Substitutions in a minibinder against a putative ribonuclease H

The target is a putative ribonuclease H from Rosoideae, or possibly one domain of it. Its site centres on a largely hydrophobic helix near the C terminus and the neighbouring loops. All structures and binding outcomes here are predictions, with no measured affinities behind them.

Target sequence: MSIVMAVEAIMKSFADLNTSTSGAITSNLSTTIKWSAPPSSFVKINFDGSVRRDSAASGFVIRDHNGRPVIAATKCVGNSSTPVAEATALRDSLIAAKDKGFTRVEVEGDSKLVIDVVTGRVIPPWRLLKLIEDIRTIATSFSQITFKHIYREANFVADAIANLGHNAASPMSWSDRVPSEASRALIFDVVNFGCLRGFLL

Starting binder, 83 residues: SKELKKLAKGQYKLLKEIFKRGDYSKKVKKEFKKLFKAVKDFINDPNANEKKFAKVLKVIKDLLDSMDDDTVLNFEDLMWDIL

Folding the sequences together gives this model.
Amino acid sequence: MSIVMAVEAIMKSFADLNTSTSGAITSNLSTTIKWSAPPSSFVKINFDGSVRRDSAASGFVIRDHNGRPVIAATKCVGNSSTPVAEATALRDSLIAAKDKGFTRVEVEGDSKLVIDVVTGRVIPPWRLLKLIEDIRTIATSFSQITFKHIYREANFVADAIANLGHNAASPMSWSDRVPSEASRALIFDVVNFGCLRGFLL
Amino acid sequence: SKELKKLAKGQYKLLKEIFKRGDYSKKVKKEFKKLFKAVKDFINDPNANEKKFAKVLKVIKDLLDSMDDDTVLNFEDLMWDIL
Repeated sequence: MSIVMAVEAIMKSFADLNTSTSGAITSNLSTTIKWSAPPSSFVKINFDGSVRRDSAASGFVIRDHNGRPVIAATKCVGNSSTPVAEATALRDSLIAAKDKGFTRVEVEGDSKLVIDVVTGRVIPPWRLLKLIEDIRTIATSFSQITFKHIYREANFVADAIANLGHNAASPMSWSDRVPSEASRALIFDVVNFGCLRGFLL
Repeated sequence: SKELKKLAKGQYKLLKEIFKRGDYSKKVKKEFKKLFKAVKDFINDPNANEKKFAKVLKVIKDLLDSMDDDTVLNFEDLMWDIL
């Protein structure tokens, strides 16, 4: 159901930029709003946390250079804060990528705090210290890894997956697919990206 | 924009092939036809811009929302078969 929000946010973003600011800003915003598949030989991780009144959940998806899912996973993380849920999703995604034998990874999430803490731009809050230590340790097992903050409108597959975790009695995962609740978001991402690759042929 | 028109042409080719290979309800076929018109109009518009492209994205969203879960999964399978 996140595609509705993605389209509306893209339309709003374009409308706001028409208020006489600049075309350069429009170009950068358009690039960071939509999901982009990784280069060949890389996989891309999208991760997200979801917090409700009395629960938190973590979710992630790993996709190849064609935008095809390799693994998706979700779990309930108890009564945790948003940054804890997001960092947990990131840690678990890196474990999954390592277990699959991937060595070249691009990581994206809509948590500026988690991304800034992982990359060393911000000192970790006390509650994130162990999670960030784990993330950095696992990250050393990849020959190439990057971390990028993205707008949530480019992260709706991960958002849909994280939201499933609130109702999960135990962790859930999907091999070579996403749960049906994320399929519309997946298709939307690939139609945007696959069409770019398609017109080069 | 030239780059957006390239994207729209790719969207058209992919979605046309998915439509050709699939079997869809009357409701869903109607949304496909709206989408094809919207994409063609964008490609042929000399004043095409990002705001007008966002309208194409909305019609893609409306198409996906018109499908039940089984239709979405079949659409996804066809998409991967083509790509």

At the start, binder helices 3 and 4 cover target Arg184, Ile187 and Phe188, while helix 1 meets target Val191 and Asn192. Each variant is compared with the parent, the best design so far.

The first variant combines p.Leu7Trp and p.Asp68Trp. Binder Leu7, in helix 1, rests on target Asn192 and Leu196; binder Asp68, in a loop, grazes target Arg184. In this mutant, predicted binding is greatly diminished. No reliable pose emerges, so new contacts cannot be read. Either bulky indole might crowd the interface, but their effects cannot be separated. Both are dropped.

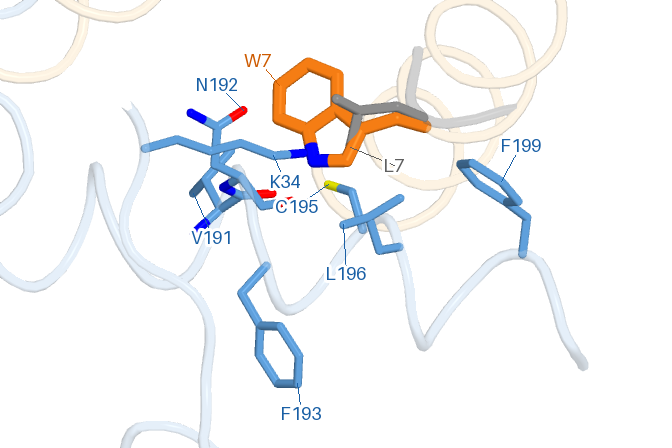
Substitution p.Leu7Trp laid onto the parent's pose near target Asn192, Phe193 and Leu196, with the old side chain gray, the new one orange and target residues blue. The close-ups each come from a single predicted structure, whose polar contacts are dashed; the text goes by what most predictions agree on, which may be fewer bonds.

Next, p.Lys61Met changes a helix 3 lysine lying against target Ile3, Val4 and Val7. With p.Lys61Met, computed binding holds steady. Methionine still reaches target Ile3 and Val7, probably standing in for the hydrocarbon stem of lysine, so the charge seems dispensable in this pose. The parent stays.

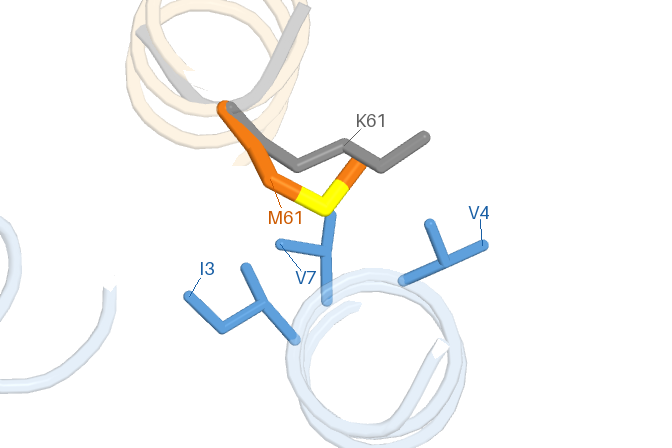
Substitution p.Lys61Met beside target Ile3, Val4 and Val7.

Substitution p.Met67Tyr falls in the loop before helix 4, where the binder's backbone hydrogen-bonds to target Arg184. Adding it should make binding weaker. That bond survives, but the pose shifts: binder Leu7 leaves target Asn192, and binder Gln11 rearranges its hydrogen bonds. The ring may be hard to accommodate without moving the binder. Methionine is retained.

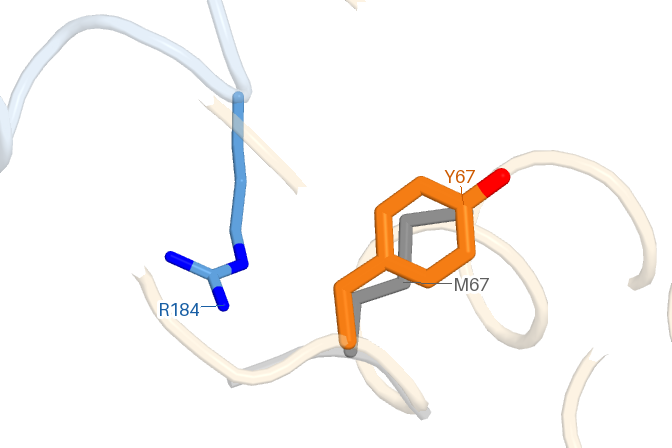
Substitution p.Met67Tyr beside target Arg184.

In helix 3, p.Leu57Asn replaces a leucine touching target Ile10 and Asn192. The mutant's predicted binding is enhanced. In a shifted pose, binder Asn57 lies against target Phe188, Phe193 and Phe199 and hydrogen-bonds to the backbone of target Phe193 and Gly194. Binder Gln11 also gains contact with target Phe193. An amide can pair with exposed loop backbone as leucine cannot, although the benefit may owe as much to the new seating as to those bonds. This variant becomes the parent.

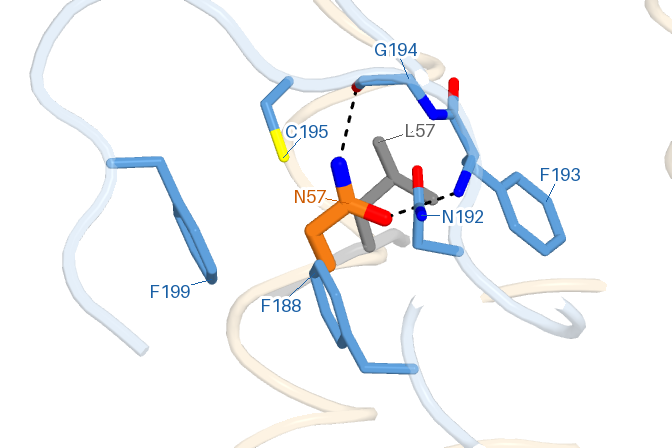
Substitution p.Leu57Asn, with the old binder laid onto the new pose, near target Phe188, Phe193, Gly194 and Phe199.

Substitution p.Glu76Arg reverses a charge in helix 4, where glutamate hydrogen-bonds to target Ser183 and leans on target Leu186 and Ile187. With p.Glu76Arg, modelled binding is about the same. Arginine loses the bond but keeps both nonpolar contacts, suggesting that neither the bond nor the negative charge is essential. The parent keeps glutamate.

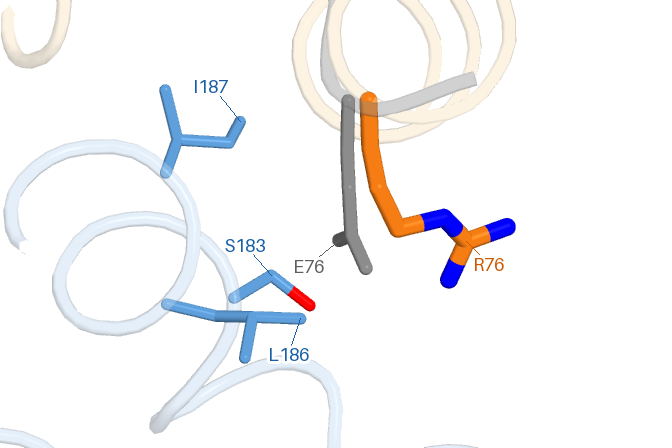
Substitution p.Glu76Arg beside target Ser183, Leu186 and Ile187.

The next variant pairs p.Asn47Asp with p.Phe53Leu. Binder Asn47, in a loop, has no lasting target contact; binder Phe53, in helix 3, meets target Phe193. Adding the pair should make binding tighter. The aspartate remains off the interface and the leucine still meets target Phe193. Binder Glu50 gains a hydrogen bond to target Ser30, and binder Gln11 gains one to the backbone of target Asn192. The smaller side chain might help helix 3 settle, or aspartate might stabilize its start; neither can be credited alone. Both are carried forward.

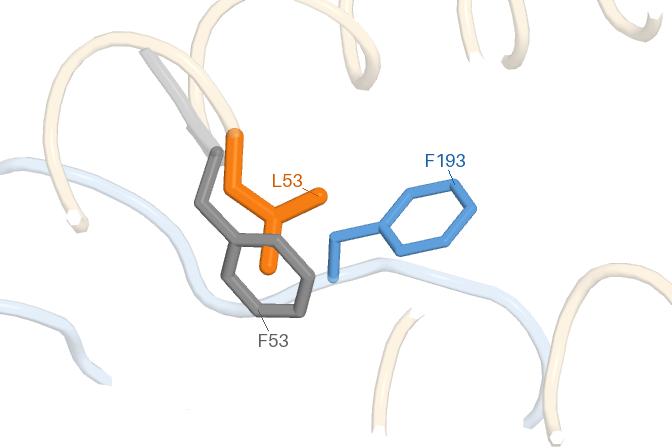
Substitution p.Phe53Leu beside target Phe193.

Then come p.Gly10Ala and p.Leu83Ile. Binder Gly10, in helix 1, makes no regular target contact, and the binder's terminal Leu83 only brushes target Arg68 and Val190. In this mutant, computed binding is preserved. Alanine finds no partner, while isoleucine brushes target Asn66 and Val190. The pose moves, but both positions seem too peripheral to matter much. Neither change is kept.

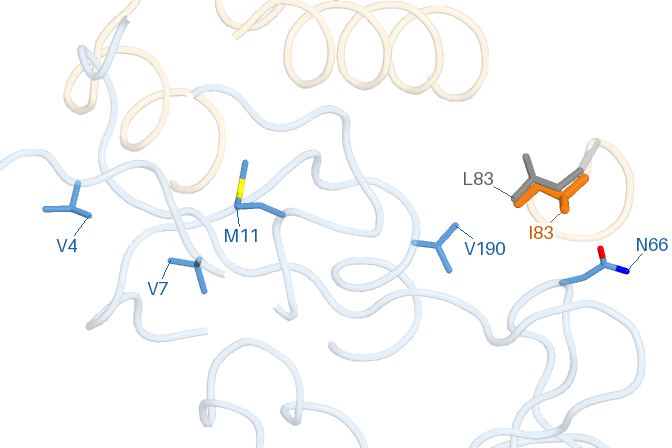
Substitution p.Leu83Ile near target Asn66 and Val190.

Substitutions p.Leu64Glu and p.Met79Phe alter helices 3 and 4. Binder Leu64 sits against target Arg184, Ile187 and Phe188, its backbone bonded to the arginine; binder Met79 covers target Ile187 and Val190. With both, predicted binding weakens sharply, and the binder can no longer be placed reliably. Burying a carboxylate in a hydrophobic patch is a likely cause, though the rigid phenylalanine could also fit poorly. The parent stands.

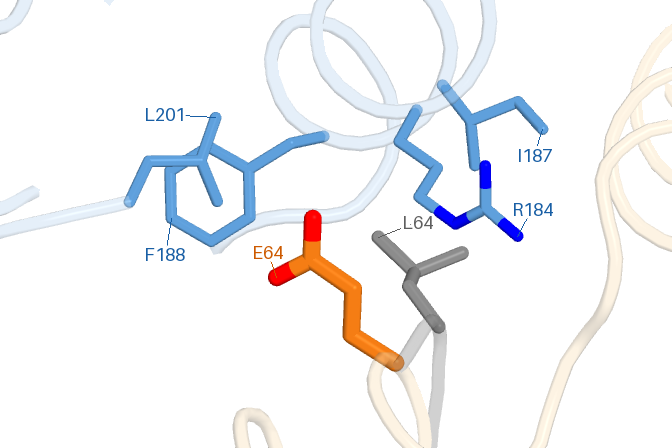
Substitution p.Leu64Glu laid onto the parent's pose near target Arg184, Ile187 and Phe188.

Within helix 3, p.Asn57Ser accompanies p.Lys61Asp. The asparagine bonds to the backbone of target Phe193 and Gly194, and the lysine now lies along target Phe199, Leu200 and Leu201. Adding these substitutions should make binding weaker. The pose shifts; serine touches target Phe188 and bonds to target Asn192 instead, while aspartate scarcely reaches target Phe188. Both side chains may be too short for their former partners, and aspartate is poorly suited to nonpolar ones. The pair is discarded.

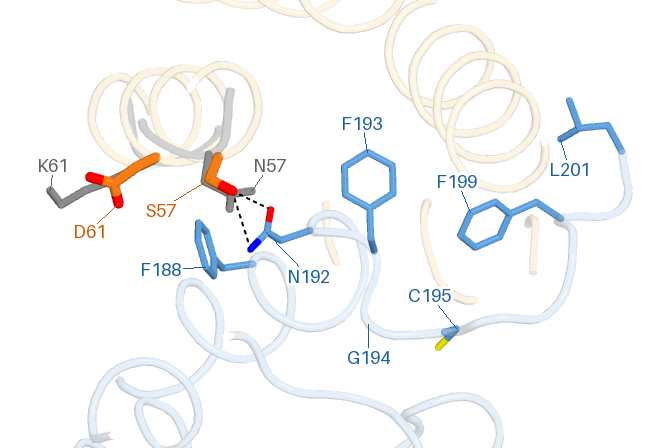
Substitutions p.Asn57Ser and p.Lys61Asp near target Phe188, Asn192, Phe199 and Leu201.

Another variant joins p.Val56Ile and p.Trp80Phe. Binder Val56, in helix 3, touches target Phe193; binder Trp80, in helix 4, covers target Gly67, Arg68, Pro69 and Leu186. The mutant's modelled binding is preserved. Both replacements keep those partners, although a hydrogen bond from the binder's backbone to target Arg68 disappears. A smaller aromatic ring apparently covers this patch adequately. The parent is unchanged.

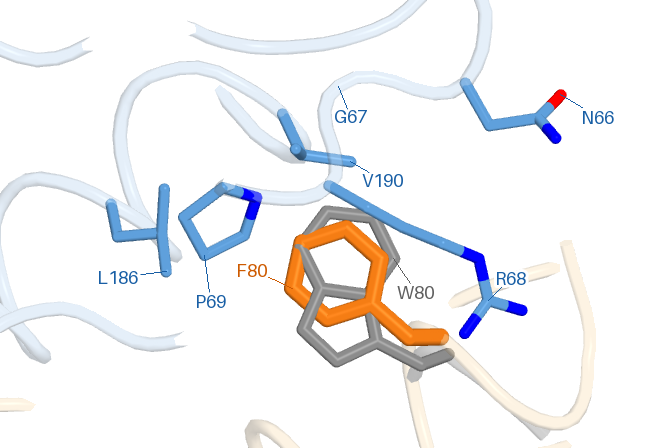
Substitution p.Trp80Phe beside target Gly67, Arg68, Pro69 and Leu186.

The reversion p.Leu53Phe comes with p.Val72Ile. Binder Leu53 touches target Phe193, and binder Val72, in helix 4, touches target Ser183 and Arg184. With both, predicted binding holds steady. In a shifted pose, phenylalanine reaches target Thr32 and Phe193 through Leu196, and isoleucine adds target Ile187, but binder Glu50 loses target Thr31 and Thr32. Gains and losses may cancel. The result also cautions against crediting the earlier improvement to leucine alone. Neither substitution is adopted.

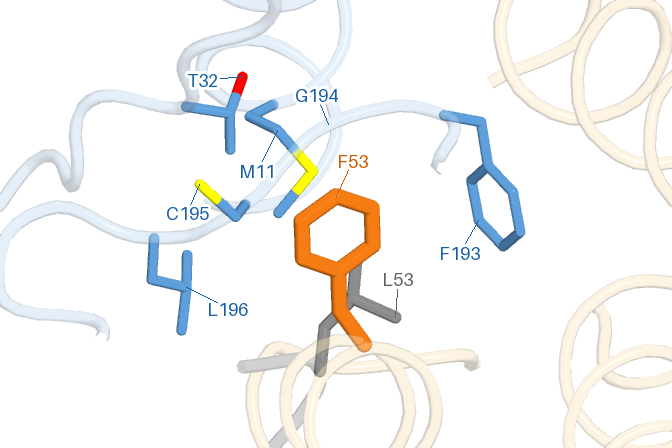
Substitution p.Leu53Phe near target Thr32 and Phe193 through Leu196.

In helix 1, p.Leu7Gln is paired with p.Gln11Met. Binder Leu7 now only skims target Phe193, while binder Gln11 hydrogen-bonds to the backbone of target Val190, Val191 and Asn192. In this mutant, computed binding is maintained. The new glutamine rests on target Phe193; methionine gives up the hydrogen bonds but stays against target Val191 and Phe193. Nonpolar contact may compensate for the lost bonds. The parent stays.

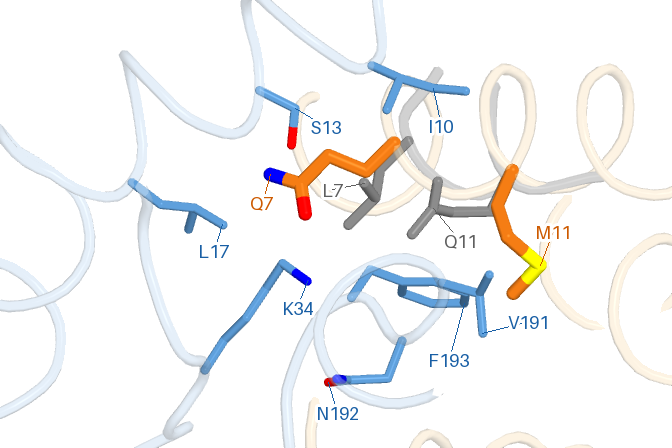
Substitutions p.Gln11Met and p.Leu7Gln near target Val191, Asn192 and Phe193.

Back in helix 3, p.Asn57Leu is combined with p.Asp65Asn. Binder Asn57 holds the target's loop backbone, and binder Asp65 lightly touches target Arg184. Adding the pair should make binding little different. As the pose shifts, leucine lies against target Phe188, Cys195, Leu196 and Phe199, while the new asparagine remains marginal. In this parent, unlike the starting design, leucine reaches hydrophobic partners that may make up for the amide's bonds. The variant is not kept.

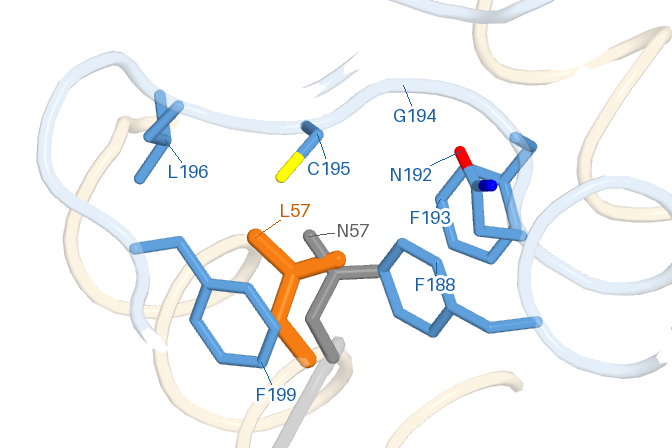
Substitution p.Asn57Leu near target Phe188, Cys195, Leu196 and Phe199.

Substitution p.Ile60Val shortens a helix 3 side chain touching target Phe188, Val191, Asn192 and Phe193. The mutant's predicted binding is preserved. Valine retains only target Phe188, suggesting that the longer reach contributes little. The parent keeps isoleucine.

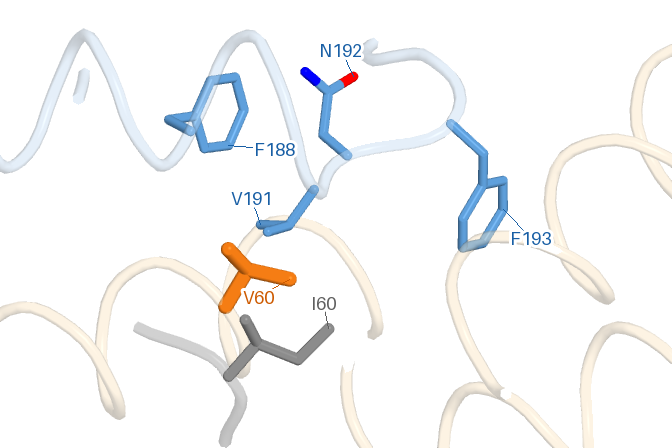
Substitution p.Ile60Val near target Phe188, Val191, Asn192 and Phe193.

In helix 4, p.Phe75Met replaces a ring resting on target Ile187. With p.Phe75Met, modelled binding holds level. Methionine covers the same residue, so nonpolar bulk seems sufficient without aromaticity. Phenylalanine remains in the parent.

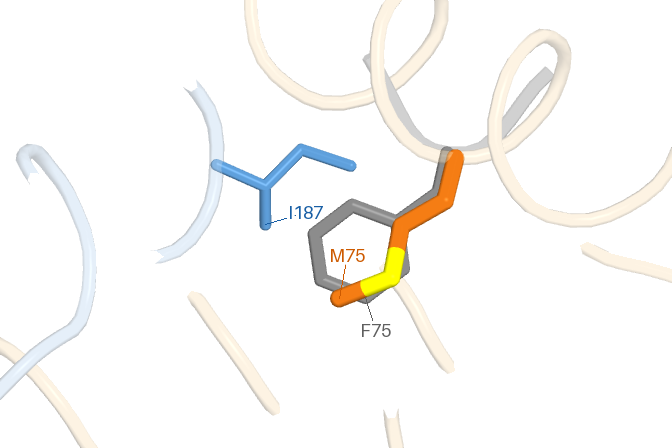
Substitution p.Phe75Met beside target Ile187.

Substitution p.Asn57Leu returns, now with p.Val59Trp. Binder Asn57 bonds to the backbone of target Phe193 and Gly194, whereas binder Val59, also in helix 3, has no persistent target contact. Adding both should leave binding about the same. Leucine again finds target Phe188, Cys195, Leu196 and Phe199, and tryptophan stays off the interface. This supports the inference that packing can replace hydrogen bonding here. Neither is carried forward.

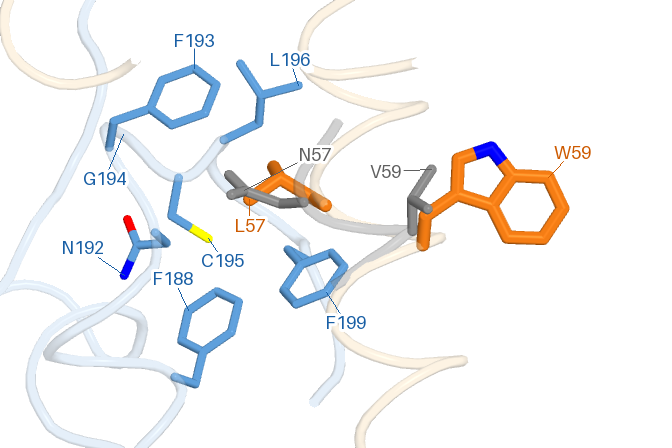
Substitutions p.Asn57Leu and p.Val59Trp with target Phe188, Cys195, Leu196 and Phe199.

In helix 4, p.Glu76Val is tried with p.Ile82Met. Binder Glu76 contacts target Ser183, Leu186 and Ile187; binder Ile82 has no regular target partner. In this mutant, computed binding is preserved. Valine touches only target Ile187, and methionine gains no contact. As with arginine, the glutamate's hydrogen bond appears dispensable. The parent stands.

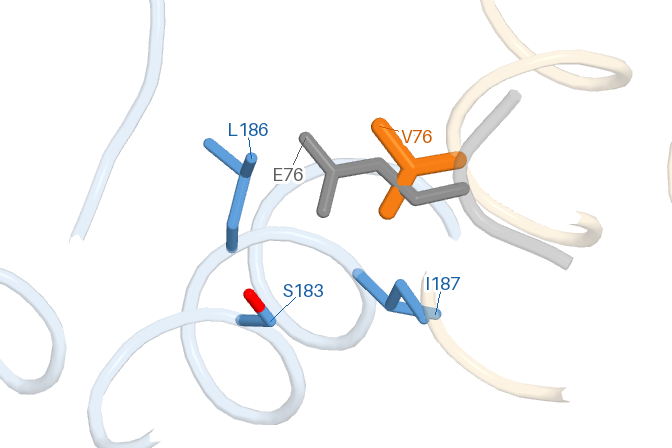
Substitution p.Glu76Val beside target Ser183, Leu186 and Ile187.

The best design overall carries p.Asn47Asp, p.Phe53Leu and p.Leu57Asn. Its predicted binding is far better than that of the starting binder, and its interface is modelled with confidence.

Final binder: SKELKKLAKGQYKLLKEIFKRGDYSKKVKKEFKKLFKAVKDFINDPDANEKKLAKVNKVIKDLLDSMDDDTVLNFEDLMWDIL

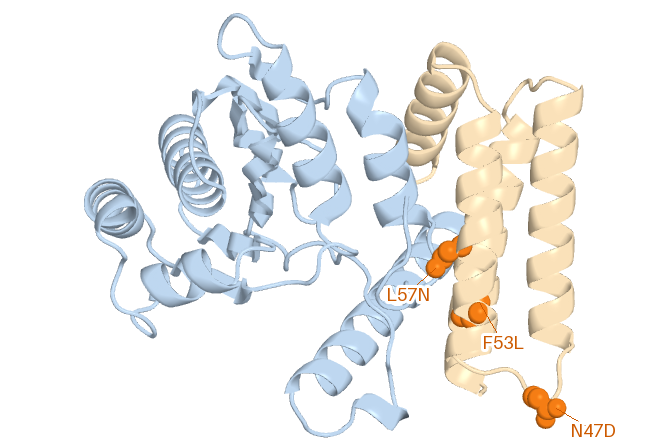
The final complex, with the target pale blue, the binder pale orange and the side chains that differ from the start as orange spheres.

The predictions favor a binder that covers the target's helix with nonpolar side chains while engaging the loop that follows it. Binder Ile60, Leu64, Phe75 and Met79 form the hydrophobic face over target Ile187, Phe188 and Val190, with valine tolerated at 60 and methionine at 75. Tryptophan or phenylalanine at binder position 80 covers target Gly67 through Pro69. Target Arg184 is held by the backbone of binder residues 64 and 67 and by a salt bridge from binder Asp69, which no variant tests.

Binder Gln11, Val39, Leu53, Val56 and Ile60 surround target Phe193. Asparagine at binder position 57 bonds to that loop's backbone, although leucine variants fare about as well once binder Asp47 and Leu53, favored as a pair, are present. Binder position 61 appears to suit a long side chain that can lie along target Phe199 through Leu201. Binder position 11 accepts glutamine or methionine, and 76 accepts either charge or valine.

The predictions argue against tyrosine at binder position 67 and against serine at 57 combined with aspartate at 61. They argue most strongly against paired tryptophans at 7 and 68, and against glutamate at 64 combined with phenylalanine at 79.